The starting design was a 68-residue helical minibinder that lay against a largely helical face of its target, an Hpt domain-containing protein from the Terrabacteria group. All structures and binding effects described here were predicted by computation, and none was measured.

Target sequence: MSDIRAIYERIGADFDDVASRLGSPALVERFAGKFVQDESFSQLEDALAAHDAKAAIRAAHTLKGVALNLGLSNLAAPAVELTEALRPCVLEGVDVEPLMATLRKAYNETVEALG

Starting binder sequence: SLSPREILRELREAMGAELARQFVAFIRRLKRRGRFNPENAGALVILMLGPRPSGTLHDDAIEFPRSA

Backbone model:
Amino acid sequence: MSDIRAIYERIGADFDDVASRLGSPALVERFAGKFVQDESFSQLEDALAAHDAKAAIRAAHTLKGVALNLGLSNLAAPAVELTEALRPCVLEGVDVEPLMATLRKAYNETVEALG
Amino acid sequence: SLSPREILRELREAMGAELARQFVAFIRRLKRRGRFNPENAGALVILMLGPRPSGTLHDDAIEFPRSA
């Protein structure tokens, strides 16, 4: 990952804001580089396929936390929406597929830009 | 679960002593400003170290280093 600032600009995220909050551009770069290896999204997919509500909300909450802390606003918005939909910890009656489609698109775009 | 010392040791191994110090400084600022959220800080620890049985970072999970 050679130009973290340019990558952030490409996905519409505010690099200067996140670098100021974390305290250094180097921290942002290191954490953002690890994001490509992040398992939260695959864990969320697995949990939903297994109908495991506790695992699903746990994975969604982790993904939300990473996105918010790294200033990945394109990803954070759908992650927040999905986390709210899963908050009752009951999957029946929740149509997660539209929310997951939006989240998956944002996740794939973010990983592709960082990777 | 990992003790605060074990978490710091693993963070130093994963990203080096200097970046680990900077991350701890970030956590200290959140705590000092009343903005520390163990779940959000835990998400970053999980991202750096990989999946753990408990994904939640507790208040004492990262020790306050004395060196710059």

The binder's M15 in helix 1, F23 in helix 2, and L44, L47 and M48 in helix 3 converged on the target's F31. To one side, binder L19, Q22, F26 and R29 ran along the target stretch from R21 to R30. To the other, binder E39, N40 and A43 met the target helix carrying H61, T62, G65 and N69. Each mutant was compared with its parent sequence, the best design up to that point.

The first mutant carried G42A, at a helix 3 glycine with no steady target contact. It was predicted to boost binding and became the parent sequence. The alanine made no lasting contact either, so the interface did not explain the gain. Alanine favors a helix more than glycine does and may have steadied this part of the binder.

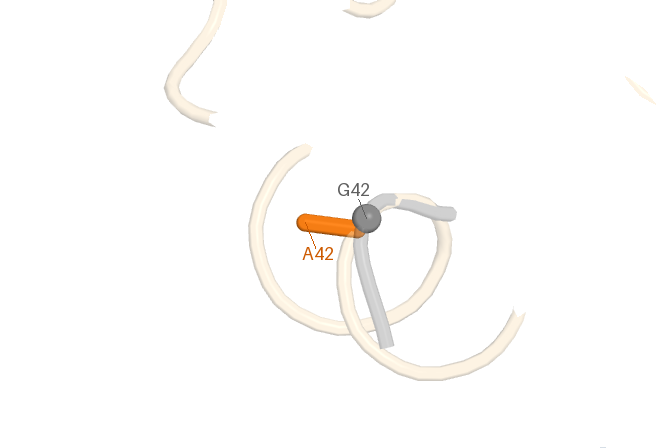
Close-up of G42A, with the old residue in gray and the new one in orange; target residues, blue in these close-ups, are too distant to appear here. Here and below, any dashes link polar atoms that lie close in one sampled model; a bond that most other predictions lack is treated as absent in the text.

L47A shortened a helix 3 leucine that nestled among the target's F31, K34, F35, D38 and V66. This was predicted to diminish binding sharply, and the mutant could not be placed on the target with confidence. A lone methyl group probably left too much of this largely hydrophobic pocket empty.

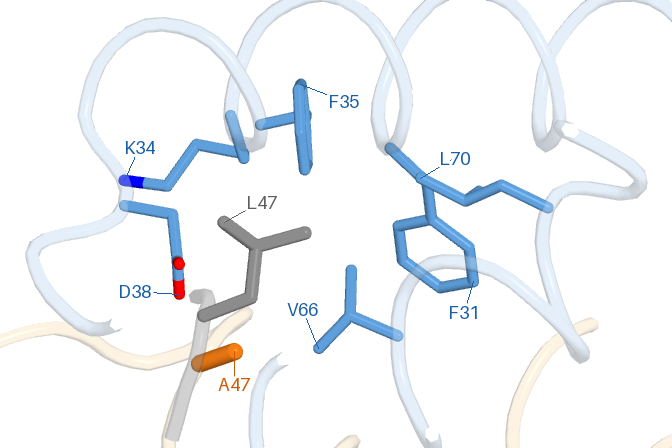
L47A in the binder, with target F31, K34, F35, D38, V66 and L70.

L47G removed the same side chain from that pocket altogether. It too was predicted to diminish binding greatly, and no reliable bound arrangement emerged. Besides giving up the leucine's packing, glycine may have loosened helix 3.

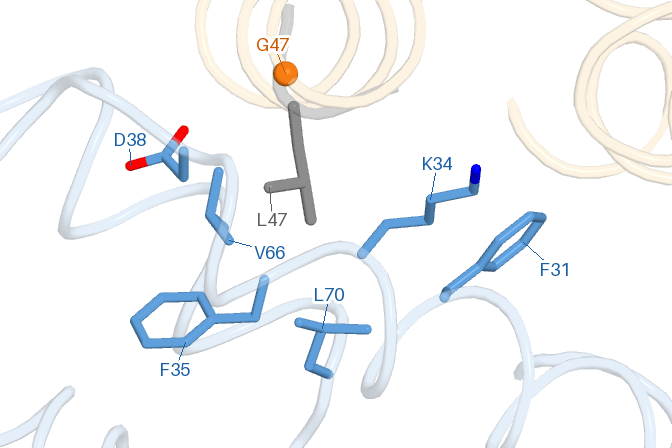
L47G in the binder, beside target F31, K34, F35, D38, V66 and L70.

E13R reversed the charge of a helix 1 residue that had no regular partner on the target. Predicted binding stayed about the same, and the substitution was not kept. The arginine found no partner either, which suggested that charge at this position mattered little.

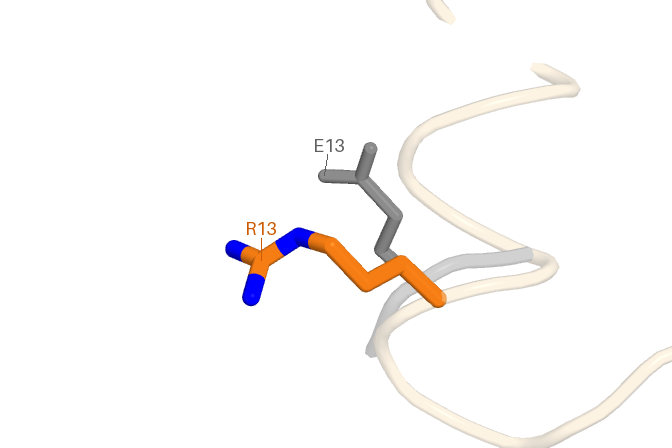
E13R in the binder, with no target residue near enough to show.

L47Y put a phenol ring in place of the leucine lying between the target's F31, F35 and V66. The mutant was predicted to diminish binding by a wide margin. The tyrosine kept the leucine's neighbors and added hydrogen bonds to the backbone of target F31 and F35. Elsewhere, however, binder M15 came away from target F31, binder A43 left target G65, and the backbone hydrogen bond from binder N40 to target N69 disappeared. The larger ring seems to have fitted only by shifting the rest of the binder, a cost that the new hydrogen bonds did not repay.

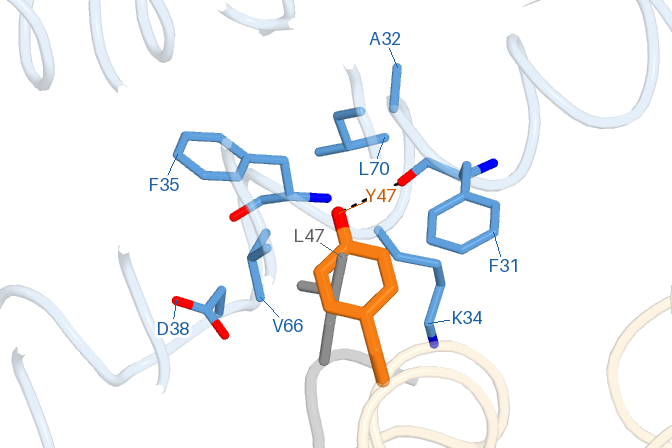
L47Y in the binder, among target F31, A32, K34, F35, D38, V66 and L70.

S54M replaced a loop serine that made no consistent contact with the target. It left predicted binding essentially unchanged and was not carried forward. The methionine did not engage the target, and although binder M15 picked up a contact with target L27, this brought no evident benefit.

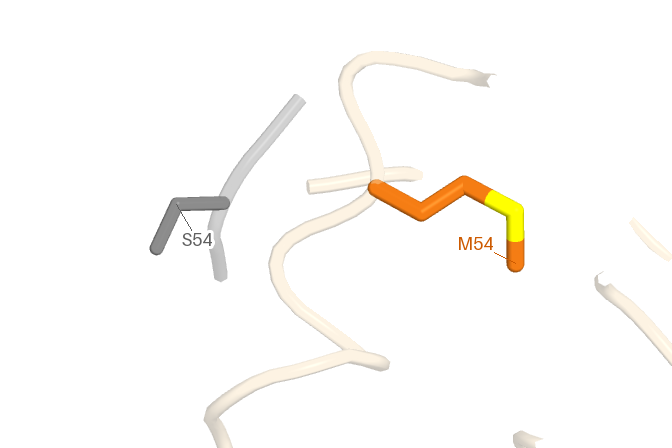
S54M, with the old binder laid onto the new pose and no target residue within drawing range.

L44F altered the helix 3 leucine that rested against the target's F31, N69 and L70. The substitution was predicted to diminish binding severely, leaving no dependable model of the complex. A rigid aromatic ring was probably too bulky for the space that the branched leucine had occupied.

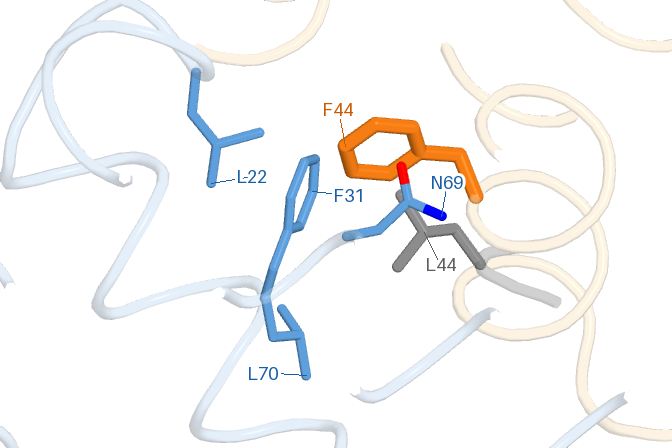
L44F in the binder, with target L22, F31, N69 and L70.

In helix 2, L19S exchanged a leucine lying across the target's A26, L27 and R30 for a small polar residue. It was predicted to diminish binding heavily, and the binder's position became uncertain. Serine presumably could not cover the nonpolar surface offered by the target's alanine, leucine and arginine stem.

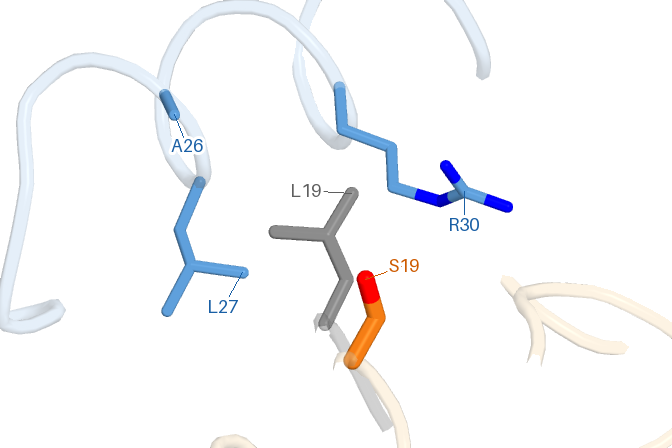
L19S in the binder, facing target A26, L27 and R30.

M48S changed the helix 3 methionine that lay against the target's R30, F31 and K34. This was predicted to diminish binding greatly. The serine only grazed those residues, suggesting that the position needed methionine's nonpolar length to reach the aromatic ring and the carbon chains of the basic residues beside it.

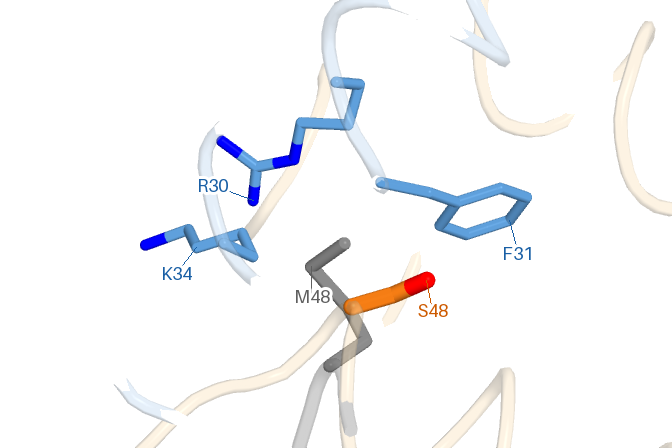
M48S in the binder, with target R30, F31 and K34.

M15A trimmed the helix 1 methionine that touched the target's R30 and F31. It was likewise predicted to diminish binding steeply, and no trustworthy placement was found. As at binder position 48, the short side chain probably failed to span the gap to target F31.

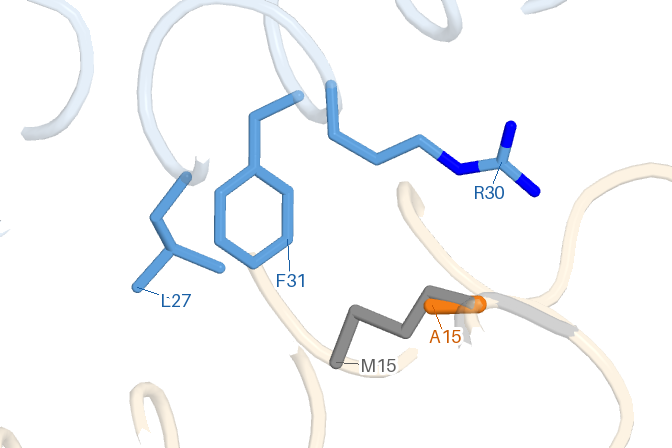
M15A in the binder, near target L27, R30 and F31.

L47F offered the leucine's pocket, lined by target F31, K34, F35, D38 and V66, an aromatic ring without tyrosine's hydroxyl. This mutant was predicted to diminish binding sharply and gave no credible bound structure. With both smaller and larger residues faring poorly, the pocket appeared to select for size and shape as well as hydrophobicity.

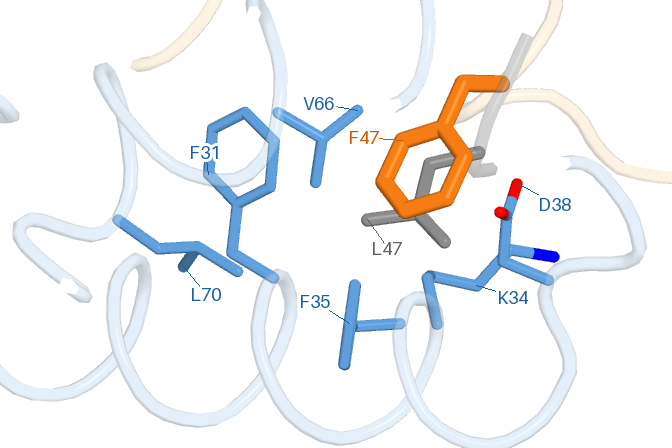
L47F in the binder, with target F31, K34, F35, D38, V66 and L70.

L19V placed a shorter hydrophobic residue where leucine met the target's A26, L27 and R30. Conservative as it looked, it was predicted to diminish binding greatly, and its contacts could not be assigned with confidence. Valine and serine both lack leucine's reach, which could explain both results, and valine's branching next to the backbone also suits a helix less well.

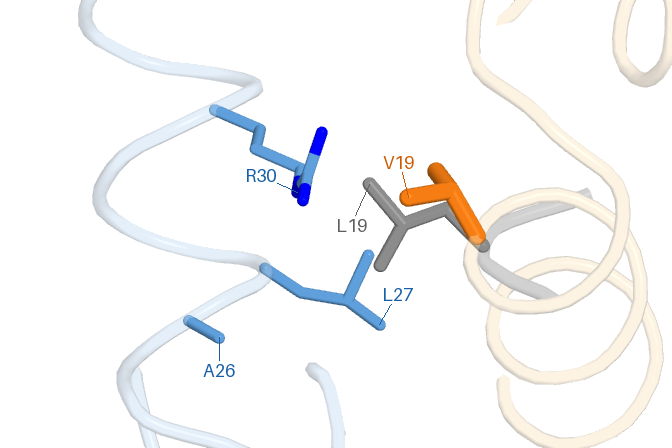
L19V in the binder, beside target A26, L27 and R30.

F26P substituted proline for the helix 2 phenylalanine that leaned on the target's R21 and L22. It was predicted to diminish binding drastically, with no well-defined binding mode. Proline removed the aromatic surface and probably distorted the helix as well, and this mutant could not separate those effects.

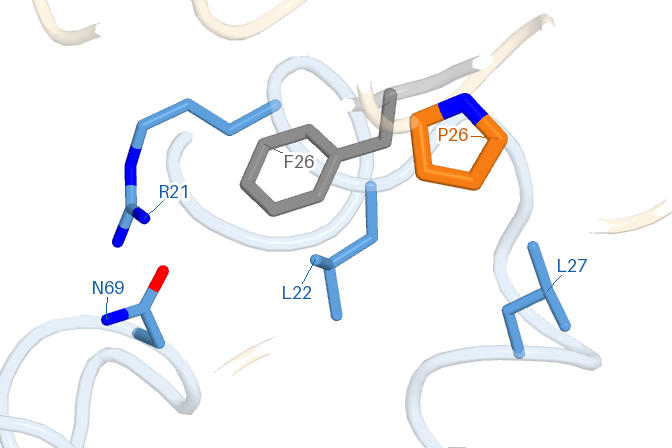
F26P in the binder, with target R21, L22, L27 and N69.

F23Y added a hydroxyl to the helix 2 ring that, in the parent sequence, contacted the target's L27 and F31. That small addition was predicted to diminish binding severely, and the complex could no longer be modelled reliably. The hydroxyl may have been crowded, or buried among nonpolar groups without a hydrogen-bond partner.

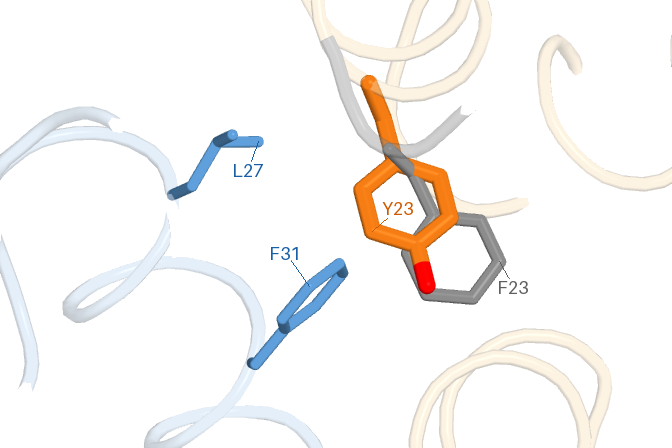
F23Y in the binder, next to target L27 and F31.

L44Y introduced tyrosine at the leucine adjoining the target's F31, N69 and L70. It was predicted to diminish binding greatly and yielded no convincing placement. Together with L44F, this pointed to a site with too little room for an aromatic ring, with or without a hydroxyl.

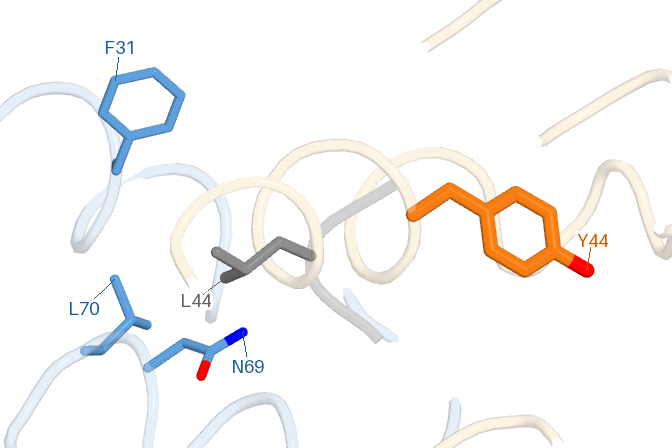
L44Y in the binder, with target F31, N69 and L70.

L47D brought a negative charge to the position where leucine touched the target's F31, K34, F35, D38 and V66. The substitution was predicted to diminish binding sharply, and the bound orientation was left in doubt. Like the other replacements here, aspartate lacked leucine's shape. Burying its carboxylate near target D38 probably also outweighed any attraction to target K34.

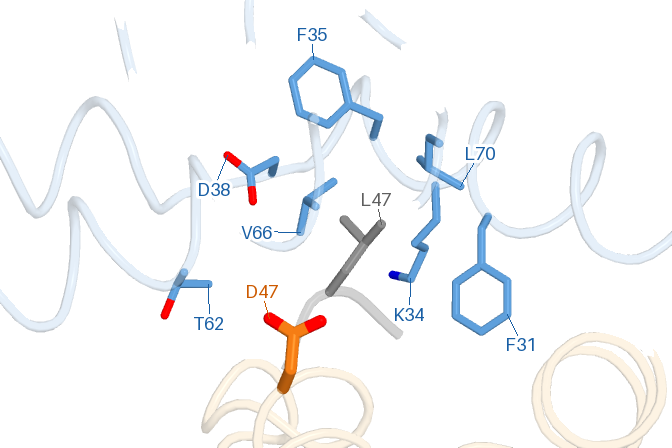
L47D, with the mutant laid onto the earlier design's pose beside target F31, K34, F35, D38, T62, V66 and L70.

Q22L replaced the helix 2 glutamine that hydrogen-bonded to the target's S24. Predicted binding held roughly level, so the parent sequence kept its glutamine. The leucine lost the hydrogen bond but settled against target L27, apparently an even trade of polar for nonpolar contact.

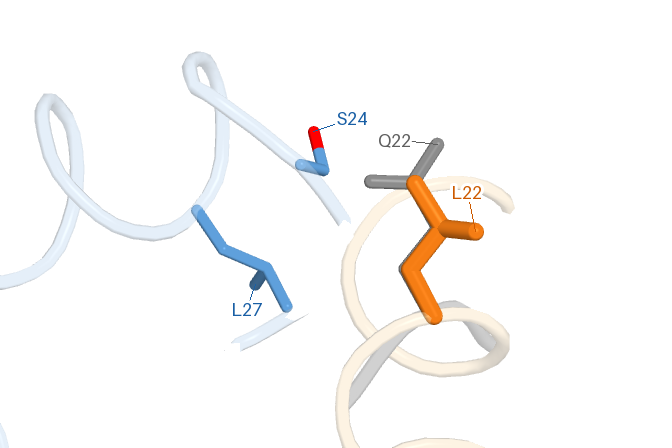
Q22L in the binder, with target S24 and L27.

P65V changed a helix 4 proline that had no steady contact with the target. It was predicted to boost binding greatly and joined G42A in the parent sequence. The valine itself stayed off the interface, but binder P51 now lay against target E39, and binder H58 against target R58. Removing the proline may have let helix 4 and the preceding loop settle closer to the target, although the effect was indirect and its mechanism uncertain.

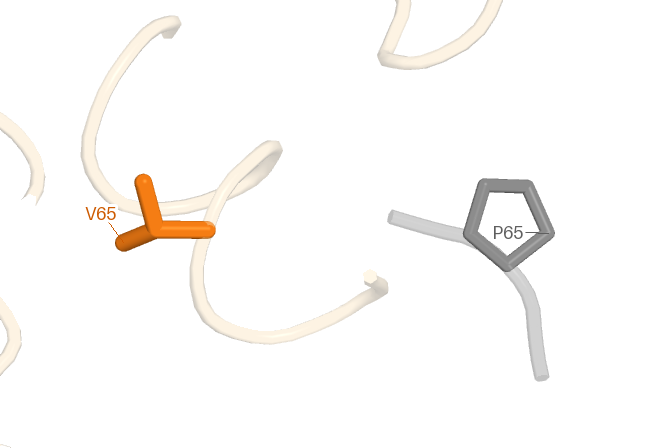
P65V, with the old binder laid onto the new pose and no target residue close enough to draw.

The best design overall was G42A/P65V, which was predicted to boost binding greatly over the starting design.

Final binder sequence: SLSPREILRELREAMGAELARQFVAFIRRLKRRGRFNPENAAALVILMLGPRPSGTLHDDAIEFVRSA

Its confidently modelled interface retained the original cluster around target F31. Beyond the contacts that arrived with P65V, it also showed binder I46 against target T62 and a salt bridge between binder D59 and target R58.

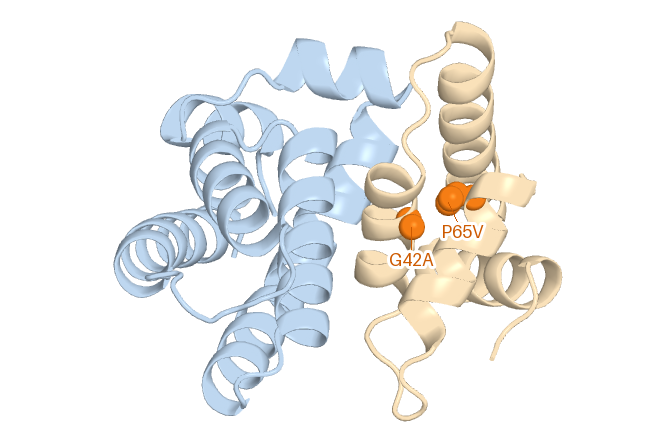
The whole final complex, with the target in pale blue, the binder in pale orange and the side chains introduced by G42A/P65V as orange spheres.

For this target, the predictions favored a closely fitted hydrophobic surface centered on its F31. On the binder, that meant leucine at 47 for the pocket by target F35 and V66, leucine at 44 beside target L70, and long nonpolar side chains like the methionines at 15 and 48. Along helix 2, they favored leucine at 19 and phenylalanine at 23, as well as phenylalanine at 26, though that was compared only with proline. Binder position 22 accepted either glutamine or leucine. The polar links made by binder R29, E39, N40 and D59 were present in the final model, but their contributions went untested.

The predictions argued against shortening the core side chains, placing aromatic rings at binder 44 or 47, adding a hydroxyl at 23 or an acid at 47, and putting proline at 26. Both predicted gains came from replacing a glycine or proline in a binder helix at a position without steady target contact, so the favored approach was to preserve the hydrophobic face and refine the helices that support it.